# Mutating a nanobody against a cupin domain protein

The target is an (S)-ureidoglycine aminohydrolase cupin domain-containing protein from Pseudomonadota, and this site on it mixes acidic side chains with leucine, methionine and proline. A binder has to cover the greasy parts without stripping water from a carboxylate and leaving it unpaired.

Target sequence: MSILTIVDFSAPAKESSEYMPKAEAVLAGDPLQMVHTHFASPCGQLAAGTWEGTCGQWAVNFTESEYCEILEGVSVIRDADGVAKTVRAGDRFLIPAGFKGTWEVVEPCRKVFVSVEFKG

Starting nanobody (VHH): EVQLVESGGGLVQPGGSLRLSCAASGFTISDYVMSWVRQAPGKGLEWIGRIFPFGSTSYNPSLKSLVTISRDNSKNTLYLQMNSLRAEDTATYYCARYSRRDKKVYYIWGQGTTVTVSS

Backbone model:
């Protein structure tokens, strides 16, 4: 495999998409999001790139496991019982598949992600 | 008080180019999604595109090759570059701050600047 097959996130992303959570999942604010996909496996089970979100709060139900590294901004993740985790620039974590709760962007937030979802 | 003031409109010949400006006051534009929209005479609003806090842009697919949105955060000013203008691009152009409150989406608008494309 050539060195050119290494995916450099500072290069332009292969695909960029904006999205909004479903209306019933939005709890507050303007959680409009932009995803820059730098890699997606042919099988669709692995994706990697960057994400940015504007201030707001929405319900999440992760069917994938997702590594996150926060590059800028502040978010708060809460579980179903309301127990909070605040994440900021420099924080690194993994959200395991099956996690349900809320994601709140407190200051416009940007992250690197790598997600894996096993499909049948 | 939040204000958006557009400028740079005017008469331009078909095939020409124009850059519109939107000066913002009362808030920091890099904290919000900012948008350009237009309204041709007798028509509804048409979304042109938007810019996110970290600089990512998205555009109406029908206008994507003709427009570029940018901003100068030190001047708190949003820009719309338009190229290859045609008569159907005649419209009032607005900048807007995208907002959502209580699950309702709305824009905070400028007064608009009028572009007329005429041979």
């Amino acid at each position: 495999m050539s060195i050119l097959t290494i995916v450099d996130f500072s290069a332009p992303a292969k695909e960029s998409s904006e999205y909004m959570p479903k209306a019933e999942a939005v709890l507050a604010g303007d959680p409009l999001q932009m995803v820059h996909t730098h890699f997606a496996s042919p099988c669709g089970q692995l994706a990697a790139g960057t994400w940015e979100g504007t201030c707001g709060q929405w319900a999440v139900n992760f069917t994938e496991s997702e590594y996150c590294e926060i590059l800028e901004g502040v978010s708060v993740i809460r579980d179903a019982d309301g127990v909070a985790k605040t994440v900021r620039a420099g924080d690194r974590f993994l959200i395991p598949a099956g996690f349900k709760g809320t994601w709140e962007v407190v200051e416009p937030c940007r992250k690197v992600f790598v997600s894996v979802e096993f499909k049948g | 008080e939040v204000q958006l003031v557009e400028s740079g409109g005017g008469l331009v010949q078909p095939g020409g180019s124009l850059r519109l400006s939107c000066a913002a006051s009362g808030f920091t534009i890099s904290d919000y999604v900012m948008s350009w929209v237009r309204q041709a005479p007798g028509k509804g609003l048409e979304w042109i595109g938007r810019i996110f806090p970290f600089g990512s842009t998205s555009y109406n697919p029908s206008l994507k090759s003709l427009v570029t949105i940018s901003r100068d955060n030190s001047k708190n000013t949003l820009y719309l570059q338009m190229n290859s203008l045609r008569a159907e691009d005649t419209a009032t152009y607005y900048c807007a701050r995208y907002s959502r409150r209580d699950k309702k989406v709305y824009y905070i608008w400028g007064q608009g600047t009028t572009v007329t494309v005429s041979s």

All structures and outcomes here were computed at a predicted interface, not measured. Numbering is sequential along each chain, with no antibody scheme. Mutations are always in the nanobody, and each variant was built on and compared with the template, the best design up to that point.

## Variant 1: Phe54Trp

The model suggested that Phe54Trp left affinity far lower than before. In CDR2, Phe54 had nestled among target Glu52, Glu72, Pro108, Cys109 and Arg110. Tryptophan gave no reliable binding pose, perhaps because its larger ring did not fit there.

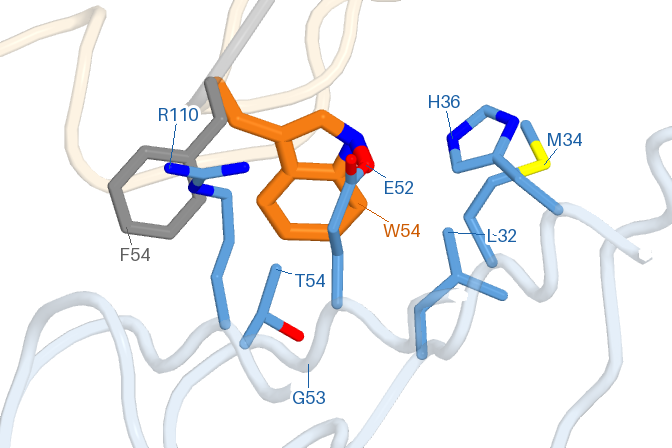
Phe54Trp, with the old side chain gray, the new one orange, and target residues including Glu52, Thr54 and Arg110 blue. Dashes in these pictures mark polar contacts in a single prediction; a bond that most other predictions lack is treated as absent in the text.

## Variant 2: Phe54Arg + Arg100Asn

On a quick pass, Phe54Arg + Arg100Asn seemed to hurt predicted binding. The pair removed both the CDR2 ring and a CDR3 arginine that had lain against target Val26, Gly29 and Asp30. The complex could not be modelled confidently, and either mutation could have been responsible.

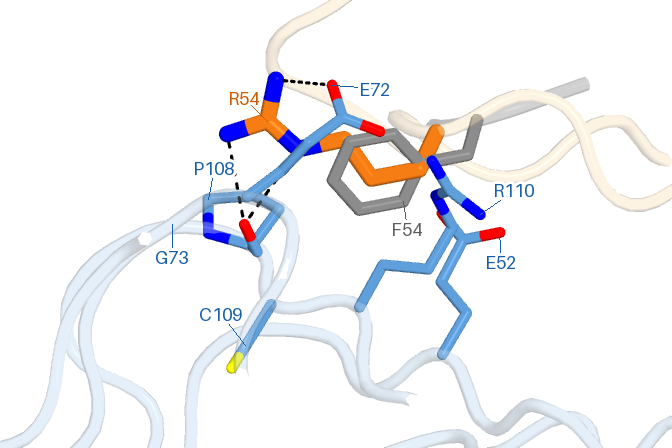
Phe54Arg near target Glu52, Glu72, Pro108 and Arg110.

## Variant 3: Ser99Val

The Ser99Val variant's affinity was estimated to be close to the template's, and the mutation was not kept. In CDR3, Ser99 had hydrogen-bonded through its backbone to target Asp30, whereas valine made no lasting contact. A new bond from the binder's Phe54 backbone to target Glu52 may have compensated.

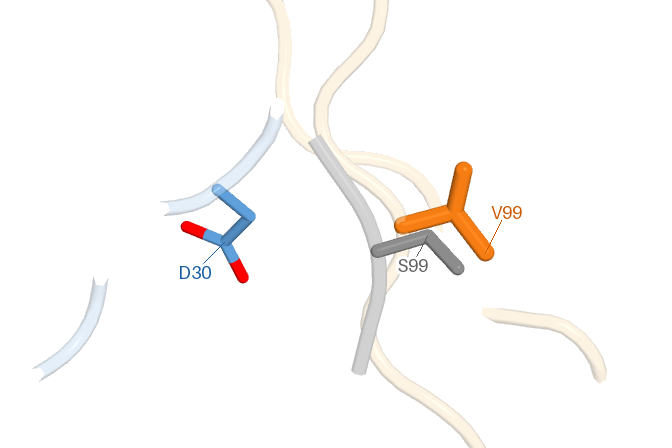
Ser99Val beside target Asp30.

## Variant 4: Phe54Met

Modelling put affinity far lower with Phe54Met, and no dependable pose emerged. Methionine is hydrophobic but flexible, so the spot between target Glu52 and Pro108 probably called for a flat, rigid shape as well as grease.

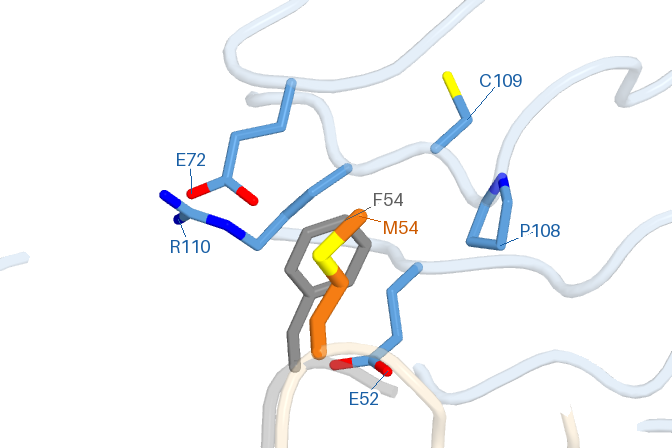
Phe54Met with target Glu52, Glu72, Pro108, Cys109 and Arg110.

## Variant 5: Arg50Asn + Ser58Asn

Arg50Asn + Ser58Asn seemed to help predicted binding, and this variant became the template. In CDR2, Arg50 had formed a salt bridge with target Glu18 and touched Leu32, while Ser58 had hydrogen-bonded to the same glutamate. Both asparagines now hydrogen-bonded to Glu18, and binder Ser99 gained a hydrogen bond to target Asp30. Neutral amides could apparently satisfy the carboxylate, though neither mutation was tested alone.

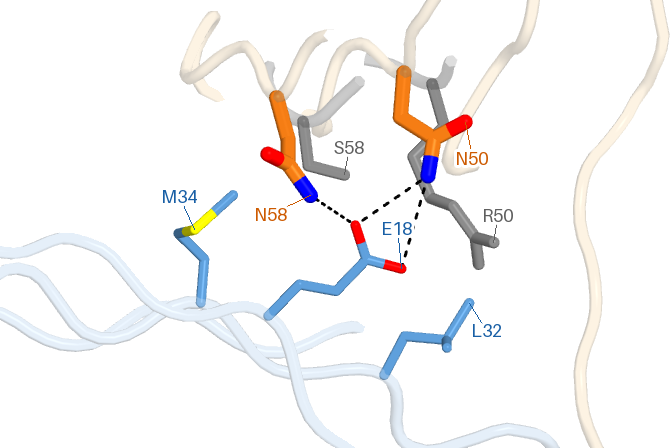
Arg50Asn + Ser58Asn with target Glu18, Leu32 and Met34.

## Variant 6: Asn50Trp + Arg101Lys

Affinity with Asn50Trp + Arg101Lys was estimated to be far below the template's. There was no trustworthy pose to inspect. Replacing a small partner of target Glu18 with a bulky indole was a plausible cause. Binder Arg101 in CDR3 had only grazed target Gly29 and Asp30, but its role could not be excluded.

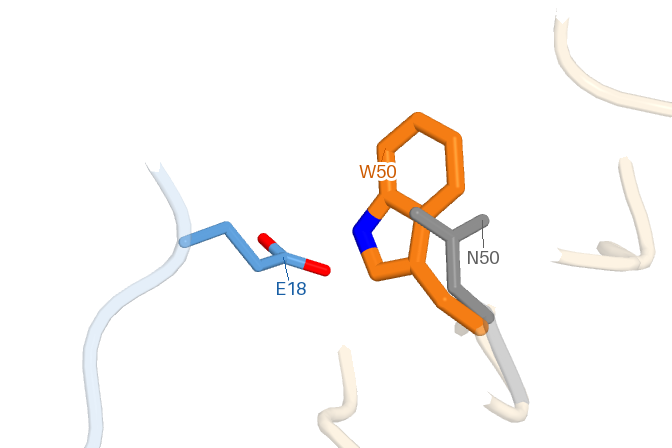
Asn50Trp beside target Glu18.

## Variant 7: Phe52Tyr + Arg101Lys

The model suggested much weaker binding with Phe52Tyr + Arg101Lys. In CDR2, Phe52 had been surrounded by target Glu18, Leu32, Gln33, Met34 and Glu52, and the variant could not be placed with confidence. An added hydroxyl may have been hard to bury, although Arg101Lys again confounded the comparison.

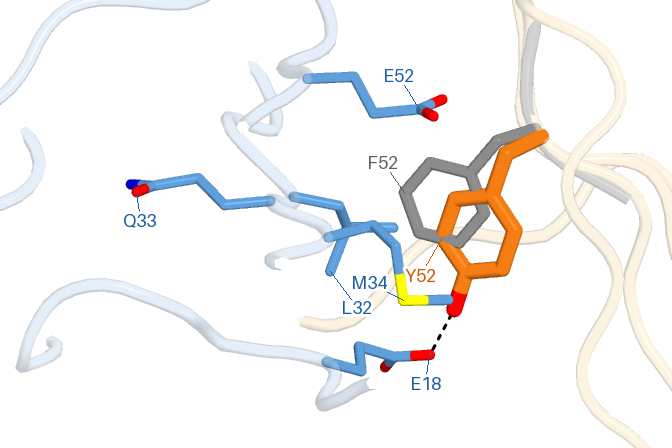
Phe52Tyr among target Glu18, Leu32, Gln33, Met34 and Glu52.

## Variant 8: Ile29Phe + Asn50Arg

At first look, Ile29Phe + Asn50Arg helped modelled binding, and both were carried forward. Arg50 restored the salt bridge to target Glu18, now with binder Asn58 alongside. Position 29 in CDR1 made no steady target contact before or after, so any effect there was probably indirect.

Elsewhere, binder Asp31 settled against target Pro108, and binder Ser56 added packing and a backbone hydrogen bond to target Glu52, while Ser99 gave up its recently gained bond. The benefit could have come from charge pairing, loop adjustment or both.

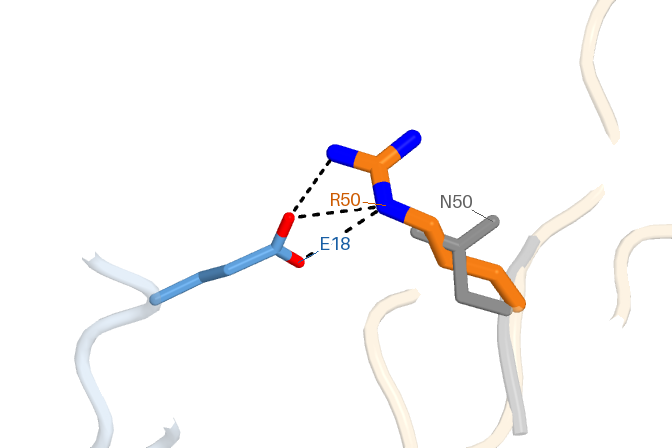
Asn50Arg beside target Glu18.

## Variant 9: Ser56Ala + Tyr98Thr

Estimated affinity for Ser56Ala + Tyr98Thr fell far short of the template's. In CDR2, Ser56 had hydrogen-bonded to target His36 and Glu52. Alanine, lacking the hydroxyl, kept only the contact with target Met34. In CDR3, Tyr98 had rested on target Leu32, while the shorter threonine merely brushed Asp30. Both losses may have mattered.

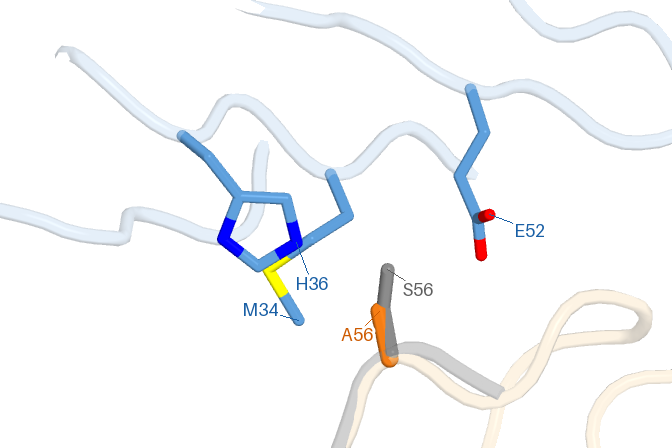
Ser56Ala with target Met34, His36 and Glu52.

## Variant 10: Tyr98Arg

The model suggested that Tyr98Arg raised affinity, making this the new template. Arginine retained the contact with target Leu32 and added a salt bridge to Asp30. Its aliphatic stem and charged tip likely suited a leucine lying next to an acid. Nearby, binder Arg100 traded its backbone hydrogen bond to Asp30 for packing against target Gly29 and Asp30.

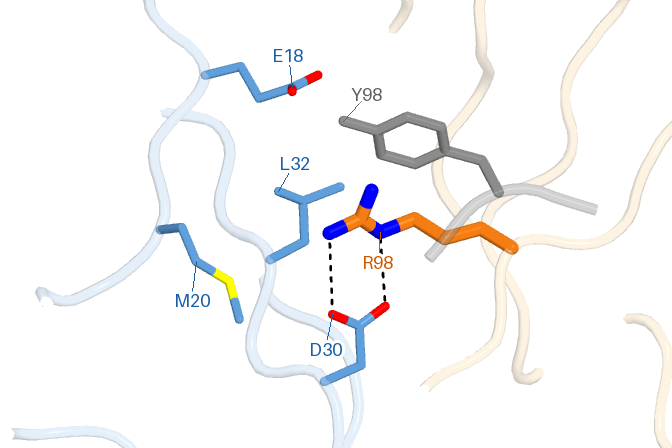
Tyr98Arg with target Glu18, Met20, Asp30 and Leu32.

## Variant 11: Ser56His

Ser56His appeared to hurt predicted binding badly. Histidine leaned on target Met34 and His36 but made none of serine's hydrogen bonds. Binder Val33 also lost target Leu32, and binder Phe52 lost target Gln33 and Glu52, as though the larger side chain had wedged the surfaces apart.

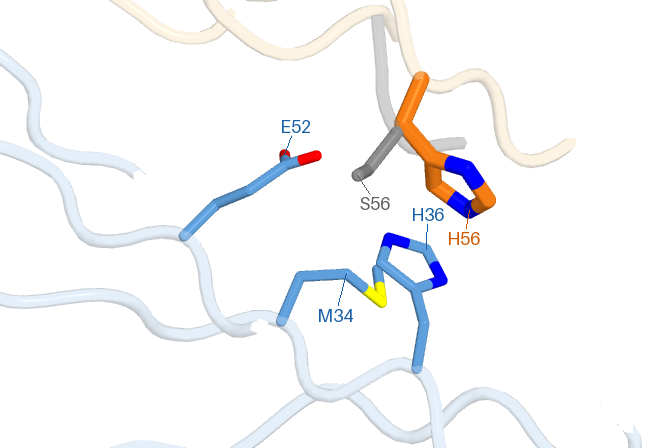
Ser56His with target Met34, His36 and Glu52.

## Variant 12: Phe54Lys

The Phe54Lys variant's computed affinity was far lower than the template's. The ring's packing and the backbone bond to target Glu52 vanished, lysine found no stable partner, and the nanobody shifted. Despite the nearby glutamates, positive charge seemed a poor substitute for the ring.

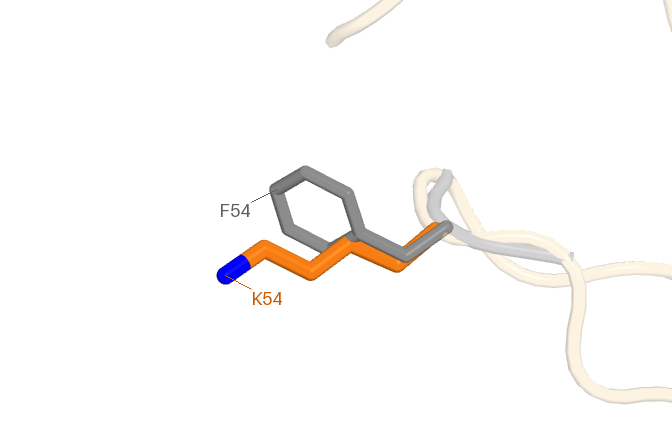
Phe54Lys, with the old binder overlaid on the new pose and no target residue near enough to draw.

## Variant 13: Phe52Asn + Arg98Leu

Modelling indicated a large drop in affinity with Phe52Asn + Arg98Leu. Binder Asn52 hydrogen-bonded to target Glu52 but gave up the ring's broad packing, and binder Phe54 and Ser56 lost their backbone bonds to that glutamate. Leu98 lost both the salt bridge to target Asp30 and the contact with Leu32. The new hydrogen bond apparently could not repay all this.

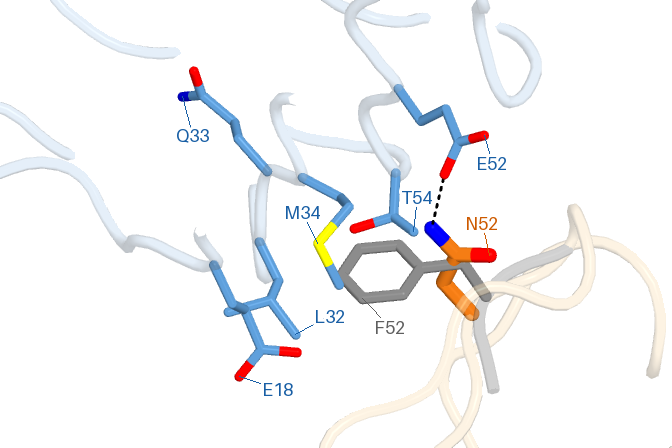
Phe52Asn among target Glu18, Leu32, Met34 and Glu52.

## Variant 14: Phe52Trp + Pro53Ala

A quick pass on Phe52Trp + Pro53Ala pointed to much poorer predicted binding. Tryptophan kept phenylalanine's partners and reached target Thr54, while Ala53 lost proline's contact with that threonine and held only target Pro108. Binder Val33 came off target Leu32, Ser56 came off target Met34, and Phe54 lost its backbone bond. Extra bulk, a looser CDR2 without proline, or both may have unsettled these neighbors.

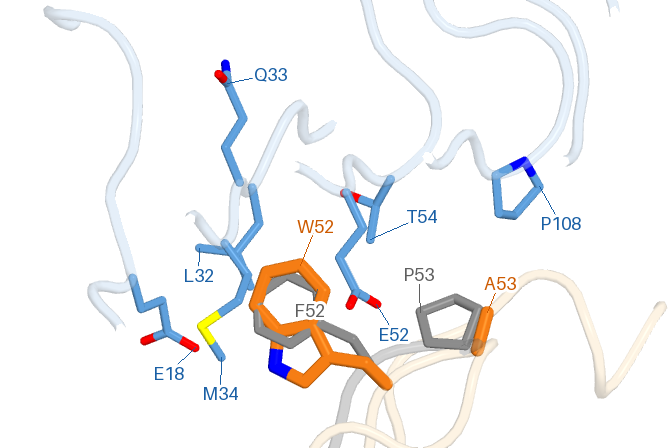
Phe52Trp + Pro53Ala with target Leu32, Met34, Thr54 and Pro108.

## Variant 15: Val33Phe + Phe54Arg

Val33Phe + Phe54Arg was estimated to bind far more weakly than the template. In CDR1, Phe33 kept target Leu32 and added Thr54. Arg54 retained most of the ring's partners, formed a salt bridge with target Glu72 and hydrogen-bonded to the Pro108 backbone. It lost target Cys109, and binder Arg98 slipped off Leu32, but the contacts did not readily explain so large a drop.

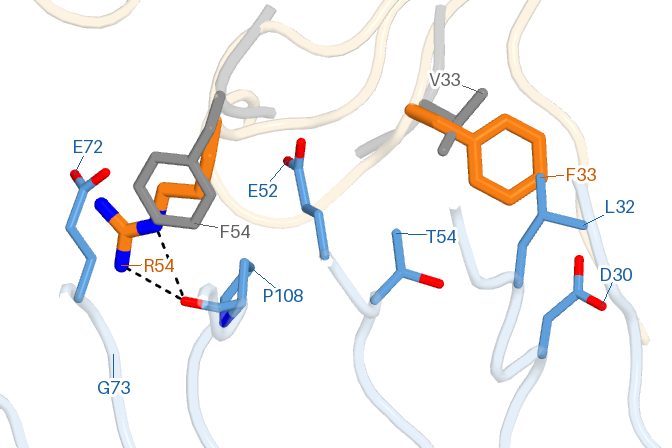
Val33Phe + Phe54Arg with target Leu32, Thr54, Glu72 and Pro108.

## Variant 16: Ser56Tyr

The model suggested that Ser56Tyr left affinity lower than before. Tyrosine lay against target Ser16, Met34 and His36 but forfeited serine's hydrogen bonds. Binder Arg50 and Phe52 lost packing against target Glu18, as did Val33 against target Leu32, again consistent with crowding.

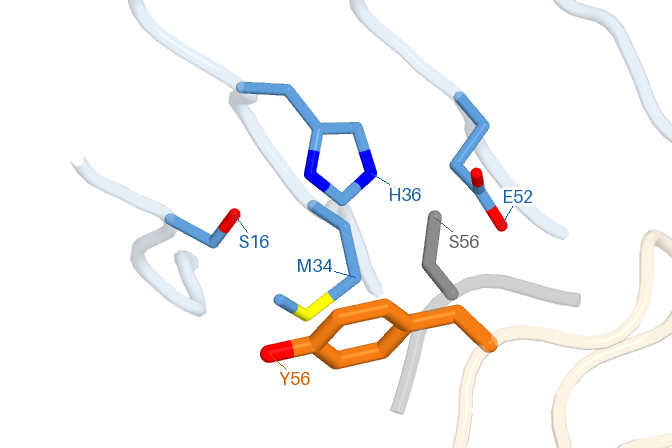
Ser56Tyr with target Ser16, Met34, His36 and Glu52.

## Ile29Phe + Ser58Asn + Tyr98Arg

Variant 10 was the best design overall, with a confidently modelled interface and far better predicted binding than the start. It carried Ile29Phe + Ser58Asn + Tyr98Arg, position 50 having returned to arginine.

Final sequence: EVQLVESGGGLVQPGGSLRLSCAASGFTFSDYVMSWVRQAPGKGLEWIGRIFPFGSTNYNPSLKSLVTISRDNSKNTLYLQMNSLRAEDTATYYCARRSRRDKKVYYIWGQGTTVTVSS

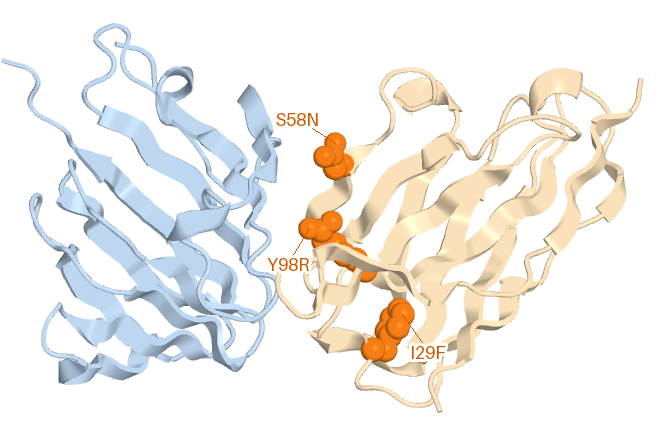
The final complex, with the target pale blue, the binder pale orange and side chains that differ from the start as orange spheres.

## What this target wants from a binder

The predictions favored a closely fitted CDR2 core: Phe52 over target Leu32 and Met34, Pro53 against target Thr54 and Pro108, and Phe54 among target Glu52, Glu72 and Pro108 through Arg110. At binder position 56 they favored serine, small and able to hydrogen-bond to target His36 and Glu52.

Around that core, they favored partners for the acids, with binder Arg50 and Asn58 on target Glu18 and binder Arg98 spanning target Asp30 and Leu32. Of the retained mutations, only Tyr98Arg was tested alone.

They disfavored larger, flexible or charged replacements for Phe54 and bulky rings at position 56. Changes to Phe52 also fared badly, though always alongside another mutation. On this site, the predictions favored adding a salt bridge where the existing packing could be kept.